The target is a 4-oxalocrotonate tautomerase-like domain-containing protein from Curvibacter.

Target sequence: MTSMHLQVAPLQNPERYPLLAQALTDLAERFLGGAPETVTVVIDDLPAARWYVAGRPVDRPAALLHVRLPAGQVGDGPQAEFMAQALRVLQRQLGHGEPLAMGSSVTLTEVPLRHRVSCEVAAPLMHGMT

Starting minibinder sequence: DHHSTLTLLAKQARLAQLEEDLKDLKRERDRVRRNLQASGGGNGGDDGAAELREEEEDDIQIEKEIAMLKKIIQRLRQTVARLAAEVERSQ

The two are predicted to dock like this:
């Protein structure tokens, strides 16, 4: 099961957030092998005044995407492809023709199964229907 | 009332922004496709093949983004039209 936390600045048009969530879910399906119903995306937005790079508020869009995925299920190649494509989606959707603020990034963290417990326990029962 | 009017104005502004975003996204898709056509003639060493592959993935992803944005815009247009009619009746 894959979980994502996206932080963005400045605040976006709220209608854009579903697009970002869907695009990231599609990328996880294509490159990380997760069924879309097993992907969680949480989006936090902030004013530019509360996002700092080099001690100063950003003067252009910024994003941090952190992805947690199960250890040992996805090779380095697909993870690199996901990171590259996720960053390009963020630059396209948030940057509007300009680069994201310095320090914007996509980070993947592999988590051993013994280090997480989740409500996903119910998901196997639903998978039996397809 | 004034709350409903402010809500309508906010949604109209959001819709206008999304419509401009759709135009920008289509221009980006057109640029990516022109780049793919220009490099399809075999400027490809190993470096060129990797860049071509990346732009092919961009084309795929941009088309999905366009499709989703169109759906969002369509739904918001319907909401704006309904709210505008309600505000007009209350005046």
């Amino acid at each position: 099961m894959t979980s994502m936390h996206l932080q963005v600045a400045p605040l976006q048009n709220p209608e854009r957030y579903p697009l970002l969530a869907q695009a990231l879910t599609d990328l996880a399906e294509r490159f990380l092998g997760g069924a879309p119903e097993t992907v969680t995306v949480v989006i936090d937005d902030l004013p530019a005044a509360r996002w700092y790079v080099a001690g100063r508020p950003v003067d252009r869009p910024a994003a941090l995407l952190h992805v947690r995925l199960p250890a040992g299920q996805v090779g380095d190649g697909p993870q690199a492809e996901f990171m590259a494509q996720a960053l390009r989606v963020l630059q396209r959707q948030l940057g509007h023709g300009e680069p994201l603020a310095m320090g914007s990034s996509v980070t993947l963290t592999e988590v051993p199964l013994r280090h997480r417990v989740s409500c996903e326990v119910a998901a196997p029962l639903m998978h039996g229907m397809t | 009332d004034h709350h409903s009017t402010l809500t309508l104005l906010a949604k109209q502004a959001r819709l206008a922004q999304l419509e401009e975003d759709l135009k920008d996204l289509k221009r980006e898709r057109d640029r990516v496709r022109r780049n793919l056509q220009a490099s399809g003639g075999g400027n490809g060493g190993d470096d060129g093949a990797a860049e071509l592959r990346e732009e092919e993935e961009d084309d795929i992803q941009i088309e999905k983004e366009i499709a989703m944005l169109k759906k969002i815009i369509q739904r918001l247009r319907q909401t704006v039209a309904r709210l505008a009619a309600e505000v007009e009746r209350s005046q």

All structures and binding outcomes here are computed predictions, and none has been measured in the lab.

## Design 1: D21E, K64L

With D21E and K64L, the binder ranks far worse than the starting design. Its Asp21 originally forms a salt bridge with target Arg16, and glutamate carries that charge one carbon farther out. Leu64 removes a positive charge near target Arg30, which sounds helpful. However, the variant cannot be placed reliably on the target, so neither substitution can be singled out.

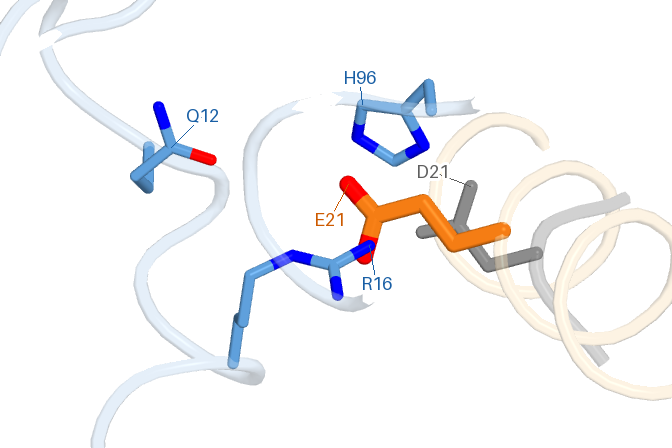
D21E overlaid on the earlier pose, with the old side chain gray, the new one orange, and target Gln12, Arg16 and His96 blue. The close-ups each come from a single predicted structure, whose polar contacts are dashed; the text counts only contacts that most of the models share.

## Design 2: R14N, E57A

R14N and E57A together are predicted to be advantageous, giving the new best design so far. Binder Asn14 keeps the contacts with target Asn13 and trades packing on Pro14 for a hydrogen bond to Glu15. Binder Ala57 gives up a salt bridge to target Arg30, but makes a backbone hydrogen bond to it and still rests against Gln85. Shorter side chains may fit these sites better, though either change could account for the gain.

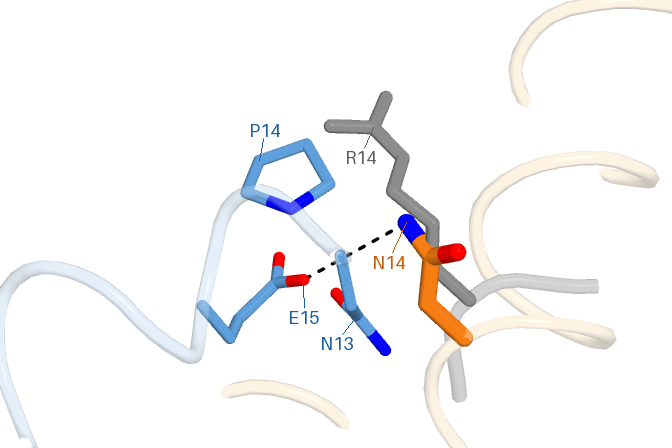
R14N beside target Asn13, Pro14 and Glu15.

## Design 3: L18Y, E28K

Adding L18Y and E28K is expected to give a much weaker binder, with no dependable pose. Binder Leu18 normally lies against target Glu15, where a tyrosine ring may be too large. Binder Glu28 only grazes target Arg92, but lysine would put a like charge nearby. Either crowding or repulsion is plausible.

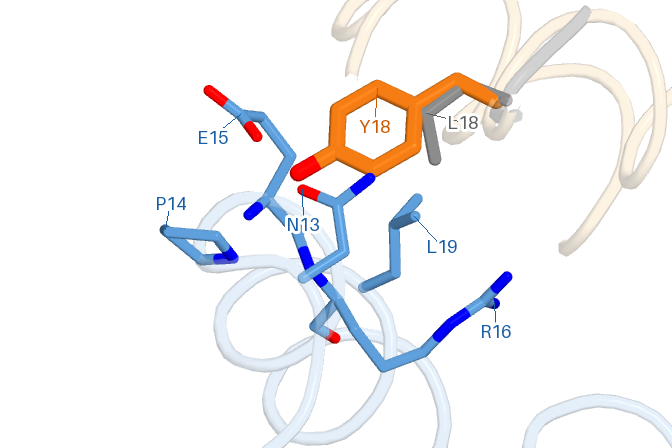
L18Y overlaid on the earlier pose, near target Asn13, Pro14, Glu15, Arg16 and Leu19.

## Design 4: K23V, L25W, I72T

The combination of K23V, L25W and I72T ranks far worse and yields no trustworthy complex. In the best design so far, Lys23 has no lasting target contact, Leu25 brushes target Arg92, and Ile72 packs against target Glu15 and Leu19. Tryptophan adds considerable bulk, while threonine makes a hydrophobic contact more polar, and this design cannot separate those effects.

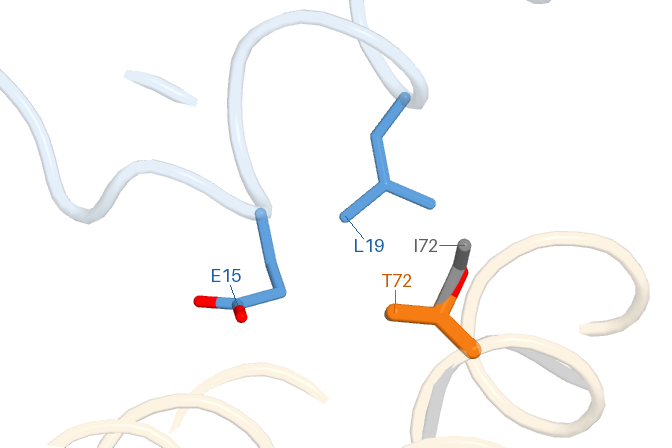
I72T superimposed on the earlier pose, with target Glu15 and Leu19.

## Design 5: L36I, R53A, M68N

With L36I, R53A and M68N, the modelled interface improves, and all three join R14N and E57A in the best design so far. Binder Asn68 packs against target Leu19 and Gln22 as methionine did, and a small amide may suit this partly polar spot. Binder Glu65 regains a hydrogen bond to target Gln93 that was lost in design 2, and binder Lys64 is no longer close to the positive charge of target Arg30. Positions 36 and 53 make no consistent target contact, but could contribute indirectly.

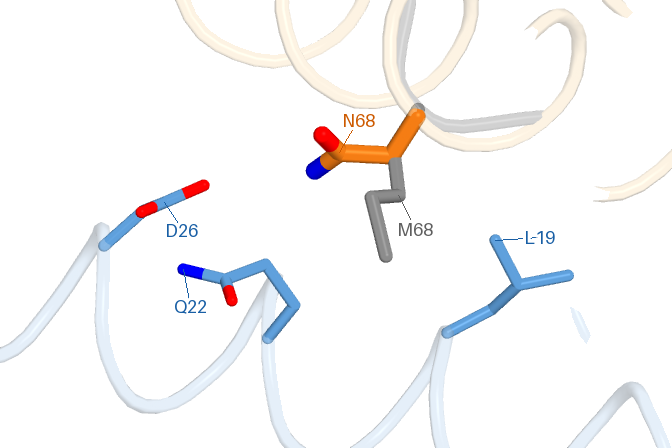
M68N next to target Leu19, Gln22 and Asp26.

## Design 6: L25W, I72T

On this new background, L25W and I72T are predicted to be severely damaging. Again the binder has no reliable placement, so K23V is not needed for that result. Suspicion narrows to the added bulk near target Arg92, the smaller polar side chain against target Glu15 and Leu19, or both.

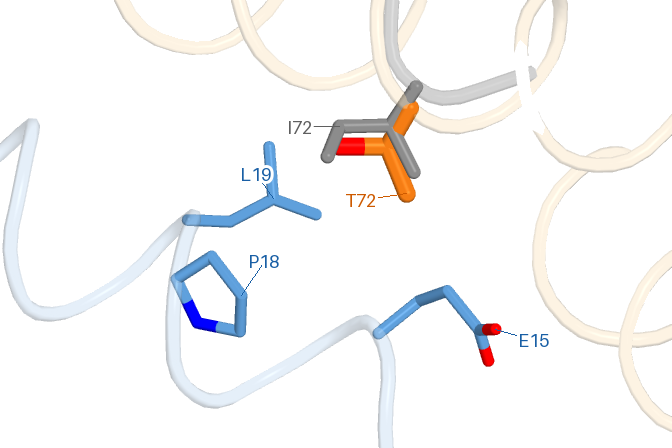
I72T laid over the earlier pose, beside target Glu15, Pro18 and Leu19.

## Design 7: E20R, D58Q

E20R with D58Q is predicted to be tolerated, ranking about the same, and is not carried forward. Binder position 20 stays out of steady contact. Binder Asp58 forms salt bridges with target Arg88 and Arg92, whereas glutamine keeps the packing on the first and hydrogen bonds to the second. A neutral polar group seems adequate here, perhaps helped by hydrogen bonds gained elsewhere, such as one from binder Asn14 to target Glu15.

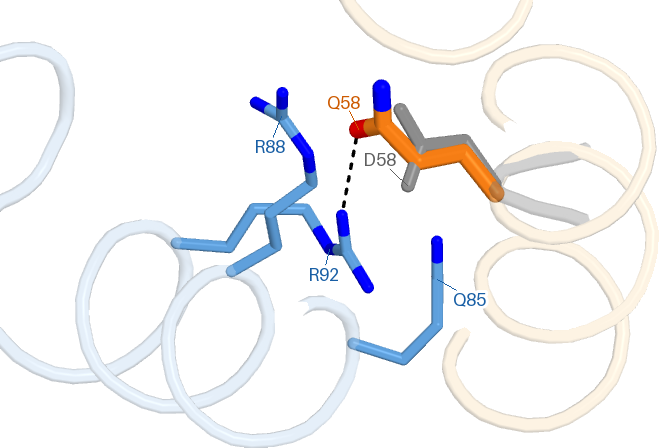
D58Q facing target Gln85, Arg88 and Arg92.

## Design 8: L25W, I60A, I72T

A variant carrying L25W, I60A and I72T is expected to be a far weaker binder. Alanine removes most of the binder side chain that lies against target Arg30. No credible pose emerges, but that also happens with the other two substitutions alone, so this says little about Ile60.

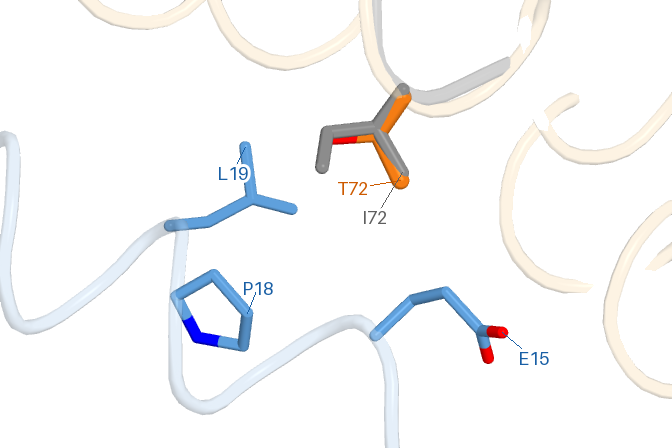
I72T placed on the earlier pose, with target Glu15, Pro18 and Leu19.

## Design 9: H3E, G48N, A67P

Introducing H3E, G48N and A67P makes the design rank far worse. The binder adopts a different pose, yet none of these positions holds a target contact before or after, so direct contacts offer no explanation. A reasonable guess is that Pro67, lacking a backbone amide hydrogen, distorts the binder's second helix, which supplies most of the interface.

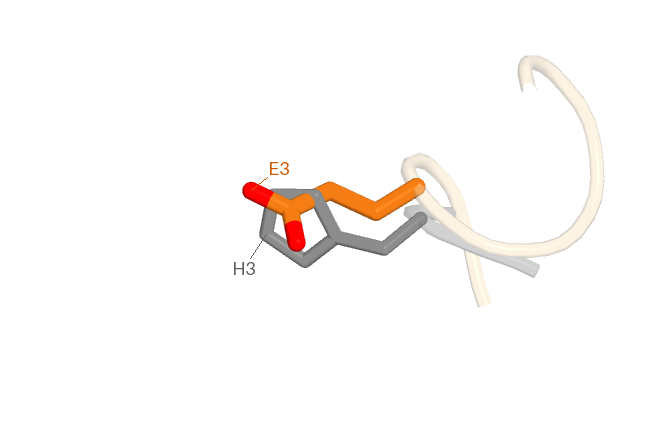
H3E with the old binder laid onto the new pose and no target residue close enough to draw.

## Design 10: L25W, R31Q, K64S

L25W, R31Q and K64S are predicted to be very damaging, leaving the pose uncertain. Binder Arg31 has no regular partner on the target, while serine would shorten the reach of binder Lys64 toward target Asp26. Trp25 now accompanies a large loss without Thr72, which strengthens the case against the tryptophan.

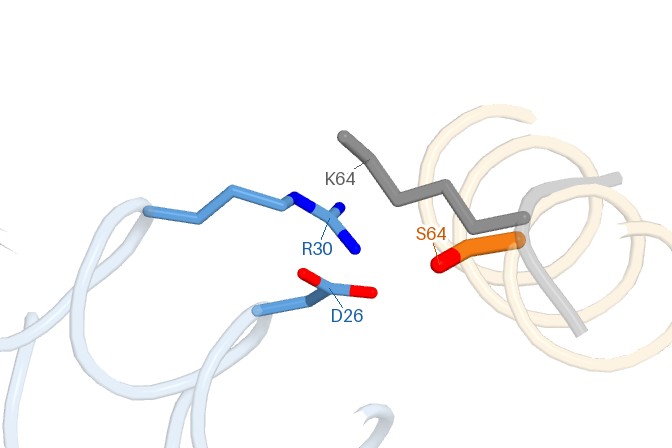
K64S overlaid on the earlier pose, near target Asp26 and Arg30.

## Design 11: N14Q, A57Y

The modelled interface deteriorates with N14Q and A57Y. Locally both look attractive: binder Gln14 adds packing on target Pro14, and binder Tyr57 spreads across target Arg30, Phe31, Glu81 and Gln85, hydrogen bonding to Glu81. Elsewhere, though, binder Gln61 and Glu65 lose their hydrogen bonds to target Arg30 and Gln93, and binder Leu76 leaves target Glu15. The larger side chains may gain their contacts by unseating the rest of the second helix.

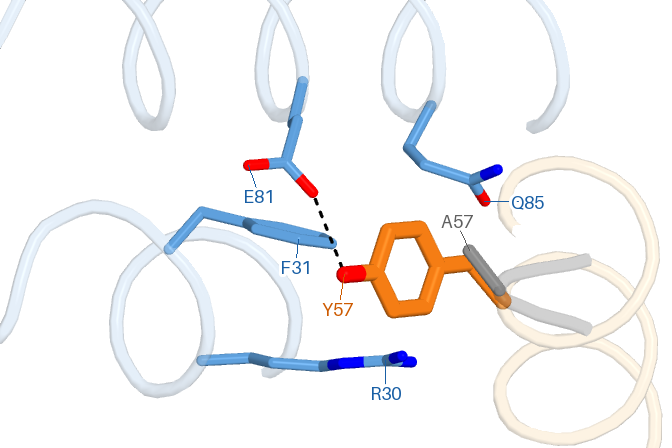
A57Y among target Arg30, Phe31, Glu81 and Gln85.

## Design 12: L25W, I60A, I62L

Combining L25W, I60A and I62L gives a design that ranks far worse. Binder Trp25 only skims target Arg30 and Arg92, while Ala60 and Leu62 lose the packing that the isoleucines made on those same arginines. The salt bridge from binder Glu54 to target Arg88 also disappears. The large ring apparently cannot replace close packing by the second helix.

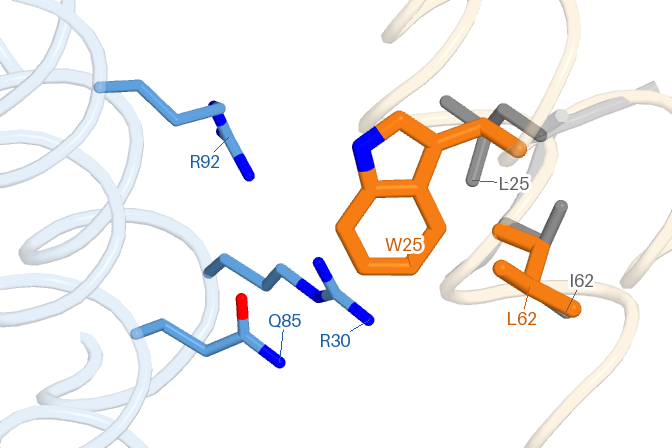
L25W and I62L near target Arg30, Gln85 and Arg92, with the old binder laid onto the new pose.

## Design 13: N14Q, A57L, E65N

With N14Q, A57L and E65N, much weaker binding is expected, and no placement is convincing. Binder Glu65 normally forms a salt bridge with target Arg92 and a hydrogen bond with Gln93. Asparagine lacks the charge and may lack the reach. Positions 14 and 57 also grow, as in design 11, so the blame may be shared.

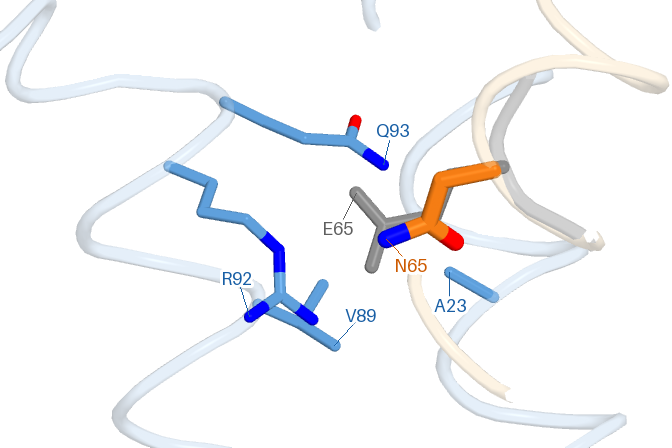
E65N superimposed on the earlier pose, with target Ala23, Val89, Arg92 and Gln93.

## Design 14: E54T, I72T

E54T and I72T leave the ranking about level, so the best design so far stands. Binder Thr54 loses the salt bridge to target Arg88, while binder Gln17 gains a hydrogen bond to target Asn13. Binder Thr72, branched like isoleucine, still packs against target Glu15 and Leu19. Its tolerance here points to L25W as the likelier problem in designs 4, 6 and 8.

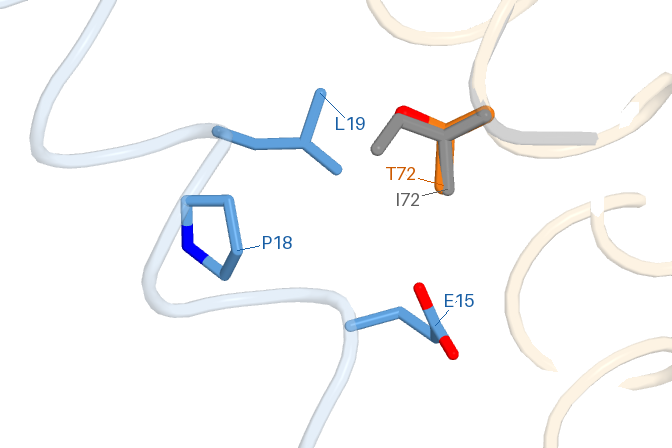
I72T against target Glu15, Pro18 and Leu19.

## Design 15: E54L, Q61E, K64T

Together, E54L, Q61E and K64T are predicted to be damaging. Binder Glu61 keeps its packing on target Leu27 and Val89 and forms a salt bridge with Arg30, but loses the hydrogen bond to the Ala23 backbone. That may be costly, since glutamine can donate a hydrogen bond and a carboxylate cannot. Binder Thr64 still meets target Asp26. Binder Leu54 gives up the salt bridge to target Arg88, although design 14 tolerates that loss.

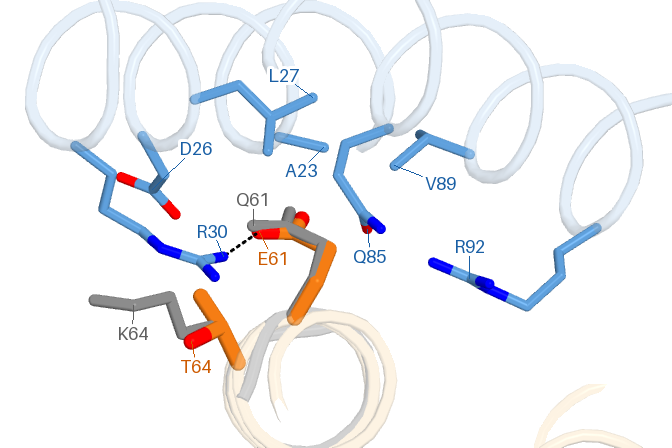
Q61E and K64T with target Ala23, Asp26, Leu27, Arg30, Gln85, Val89 and Arg92.

## Design 16: Q17K, L18A, E54I

The binder ranks worse with Q17K, L18A and E54I. Its Lys17, Ala18 and Ile54 touch target Asn13, Glu15 and Arg88 respectively, but the polar network thins. Binder positions 54 and 58 lose salt bridges to target Arg88 and Arg92 respectively, binder Asn14 slips from target Asn13 to Pro14, and binder Asp21 approaches the like charge of target Glu15. This suggests a less favorable seating of the binder.

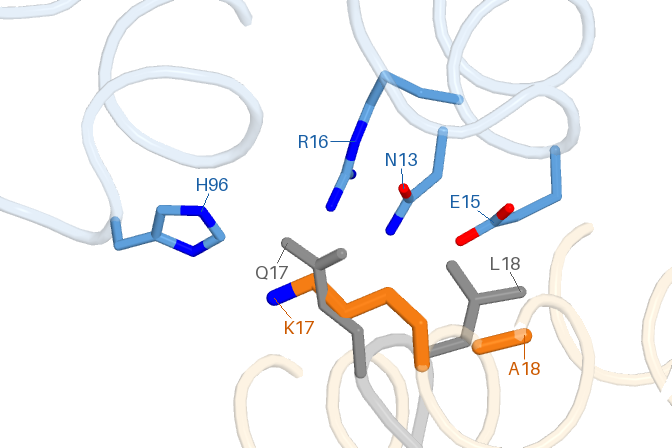
L18A and Q17K near target Asn13, Glu15, Arg16 and His96.

## Design 17: N14S, I60D, N68F

N14S, I60D and N68F are expected to make a weaker binder. Binder Ser14 hydrogen bonds to target Asn13, Asp60 adds a salt bridge to target Arg30, and Phe68 extends to target Pro18. However, binder Ala57 and Gln61 both lose their hydrogen bonds to Arg30. The new aspartate may be drawing that arginine away from its existing partners.

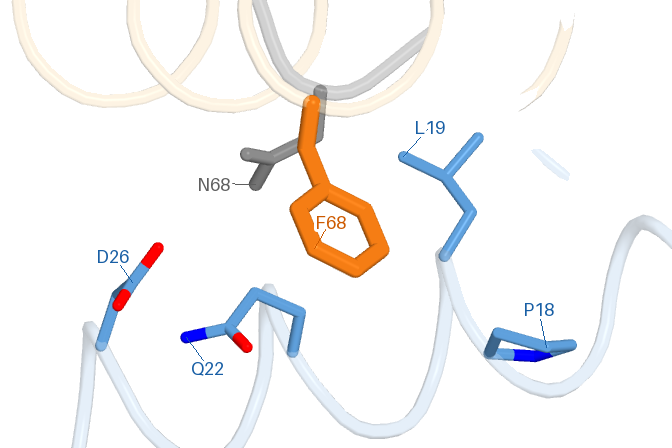
N68F beside target Pro18, Leu19, Gln22 and Asp26.

## Design 18: L18F, L25E

Pairing L18F with L25E is predicted to be highly damaging. Glutamate near target Arg92 looks sensible by charge, yet the binder finds no well-defined pose. As in design 3, an aromatic ring replaces binder Leu18 beside target Glu15, so crowding is plausible. Losing Leu25 could also disturb packing between the binder's own helices.

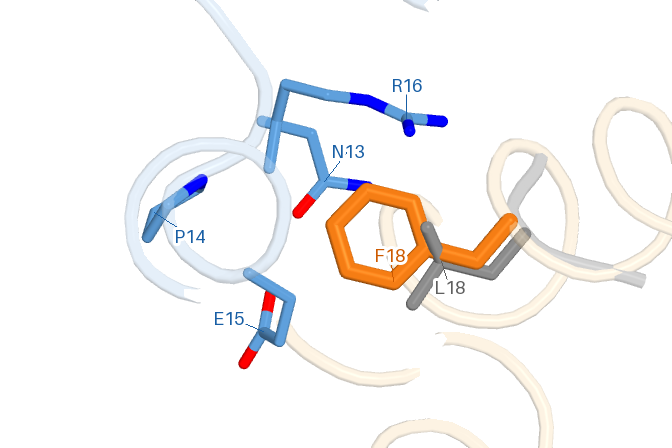
L18F laid over the earlier pose, with target Asn13, Pro14, Glu15 and Arg16.

## Design 19: D21H, E54D, A57Y

With D21H, E54D and A57Y, the modelled interface deteriorates sharply. Binder His21 rests on target Gln93, giving up aspartate's salt bridge to Arg16 and hydrogen bond to His96. The shorter binder Asp54 no longer reaches target Arg88. Binder Tyr57 again covers target Phe31, Glu81 and Gln85, and again binder Glu65 loses its hydrogen bond to target Gln93. Added packing seems a poor trade for these polar contacts.

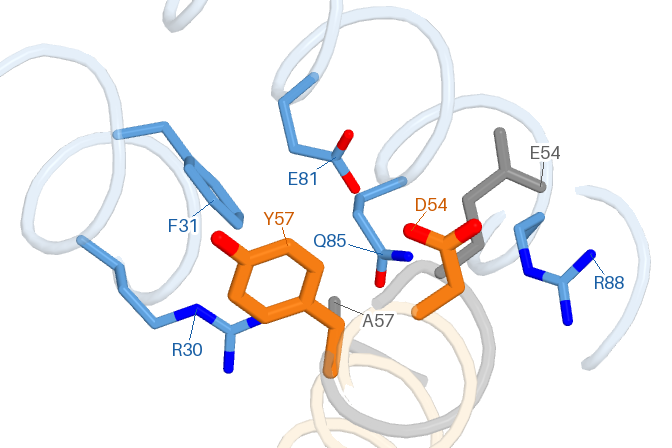
A57Y and E54D with target Arg30, Phe31, Glu81, Gln85 and Arg88.

## The final design and what the target favors

Design 5 is the best overall. It carries R14N, L36I, R53A, E57A and M68N, ranks far better than the start, and has a confidently predicted interface.

Final sequence: DHHSTLTLLAKQANLAQLEEDLKDLKRERDRVRRNIQASGGGNGGDDGAAELAEEEADDIQIEKEIANLKKIIQRLRQTVARLAAEVERSQ

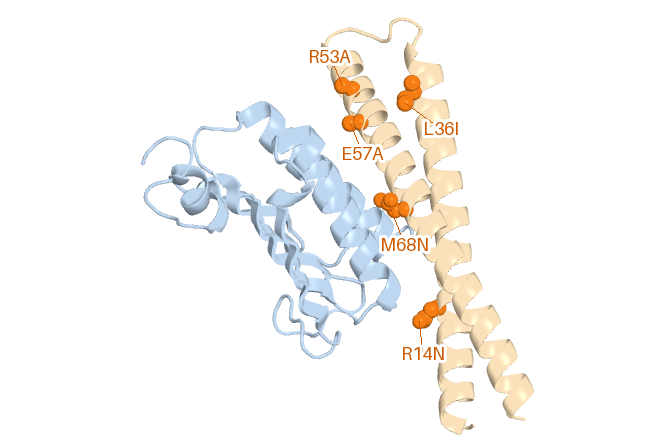
The final complex, with the target pale blue, the binder pale orange, and side chains that differ from the start as orange spheres.

The predictions favor a binder that meets the target's arginines with well-placed acidic or polar groups: Asp21 for target Arg16, and Glu54, Asp58 and Glu65 for target Arg88 and Arg92. Thr54 and Gln58 are tolerated, so not every charge is needed. Binder Gln61 offers an amide that links target Ala23 and Arg30, flanked by Ile60 and Ile62 packing on target Arg30 and Arg92. Moderately sized aliphatic residues at binder positions 18, 69, 72 and 76 cover target Glu15 and Leu19, with threonine acceptable at 72. Compact Asn14, Ala57 and Asn68 complete the binder's favored surface.

Because every substitution comes with others, the cautions are inferences. The predictions disfavor aromatic rings at binder position 18, tryptophan or glutamate at 25, bulky residues at 57, replacing Asp21, and proline within the second helix. They also argue against gaining a salt bridge or extra packing at the expense of the existing hydrogen bonds to target Ala23, Arg30 and Gln93.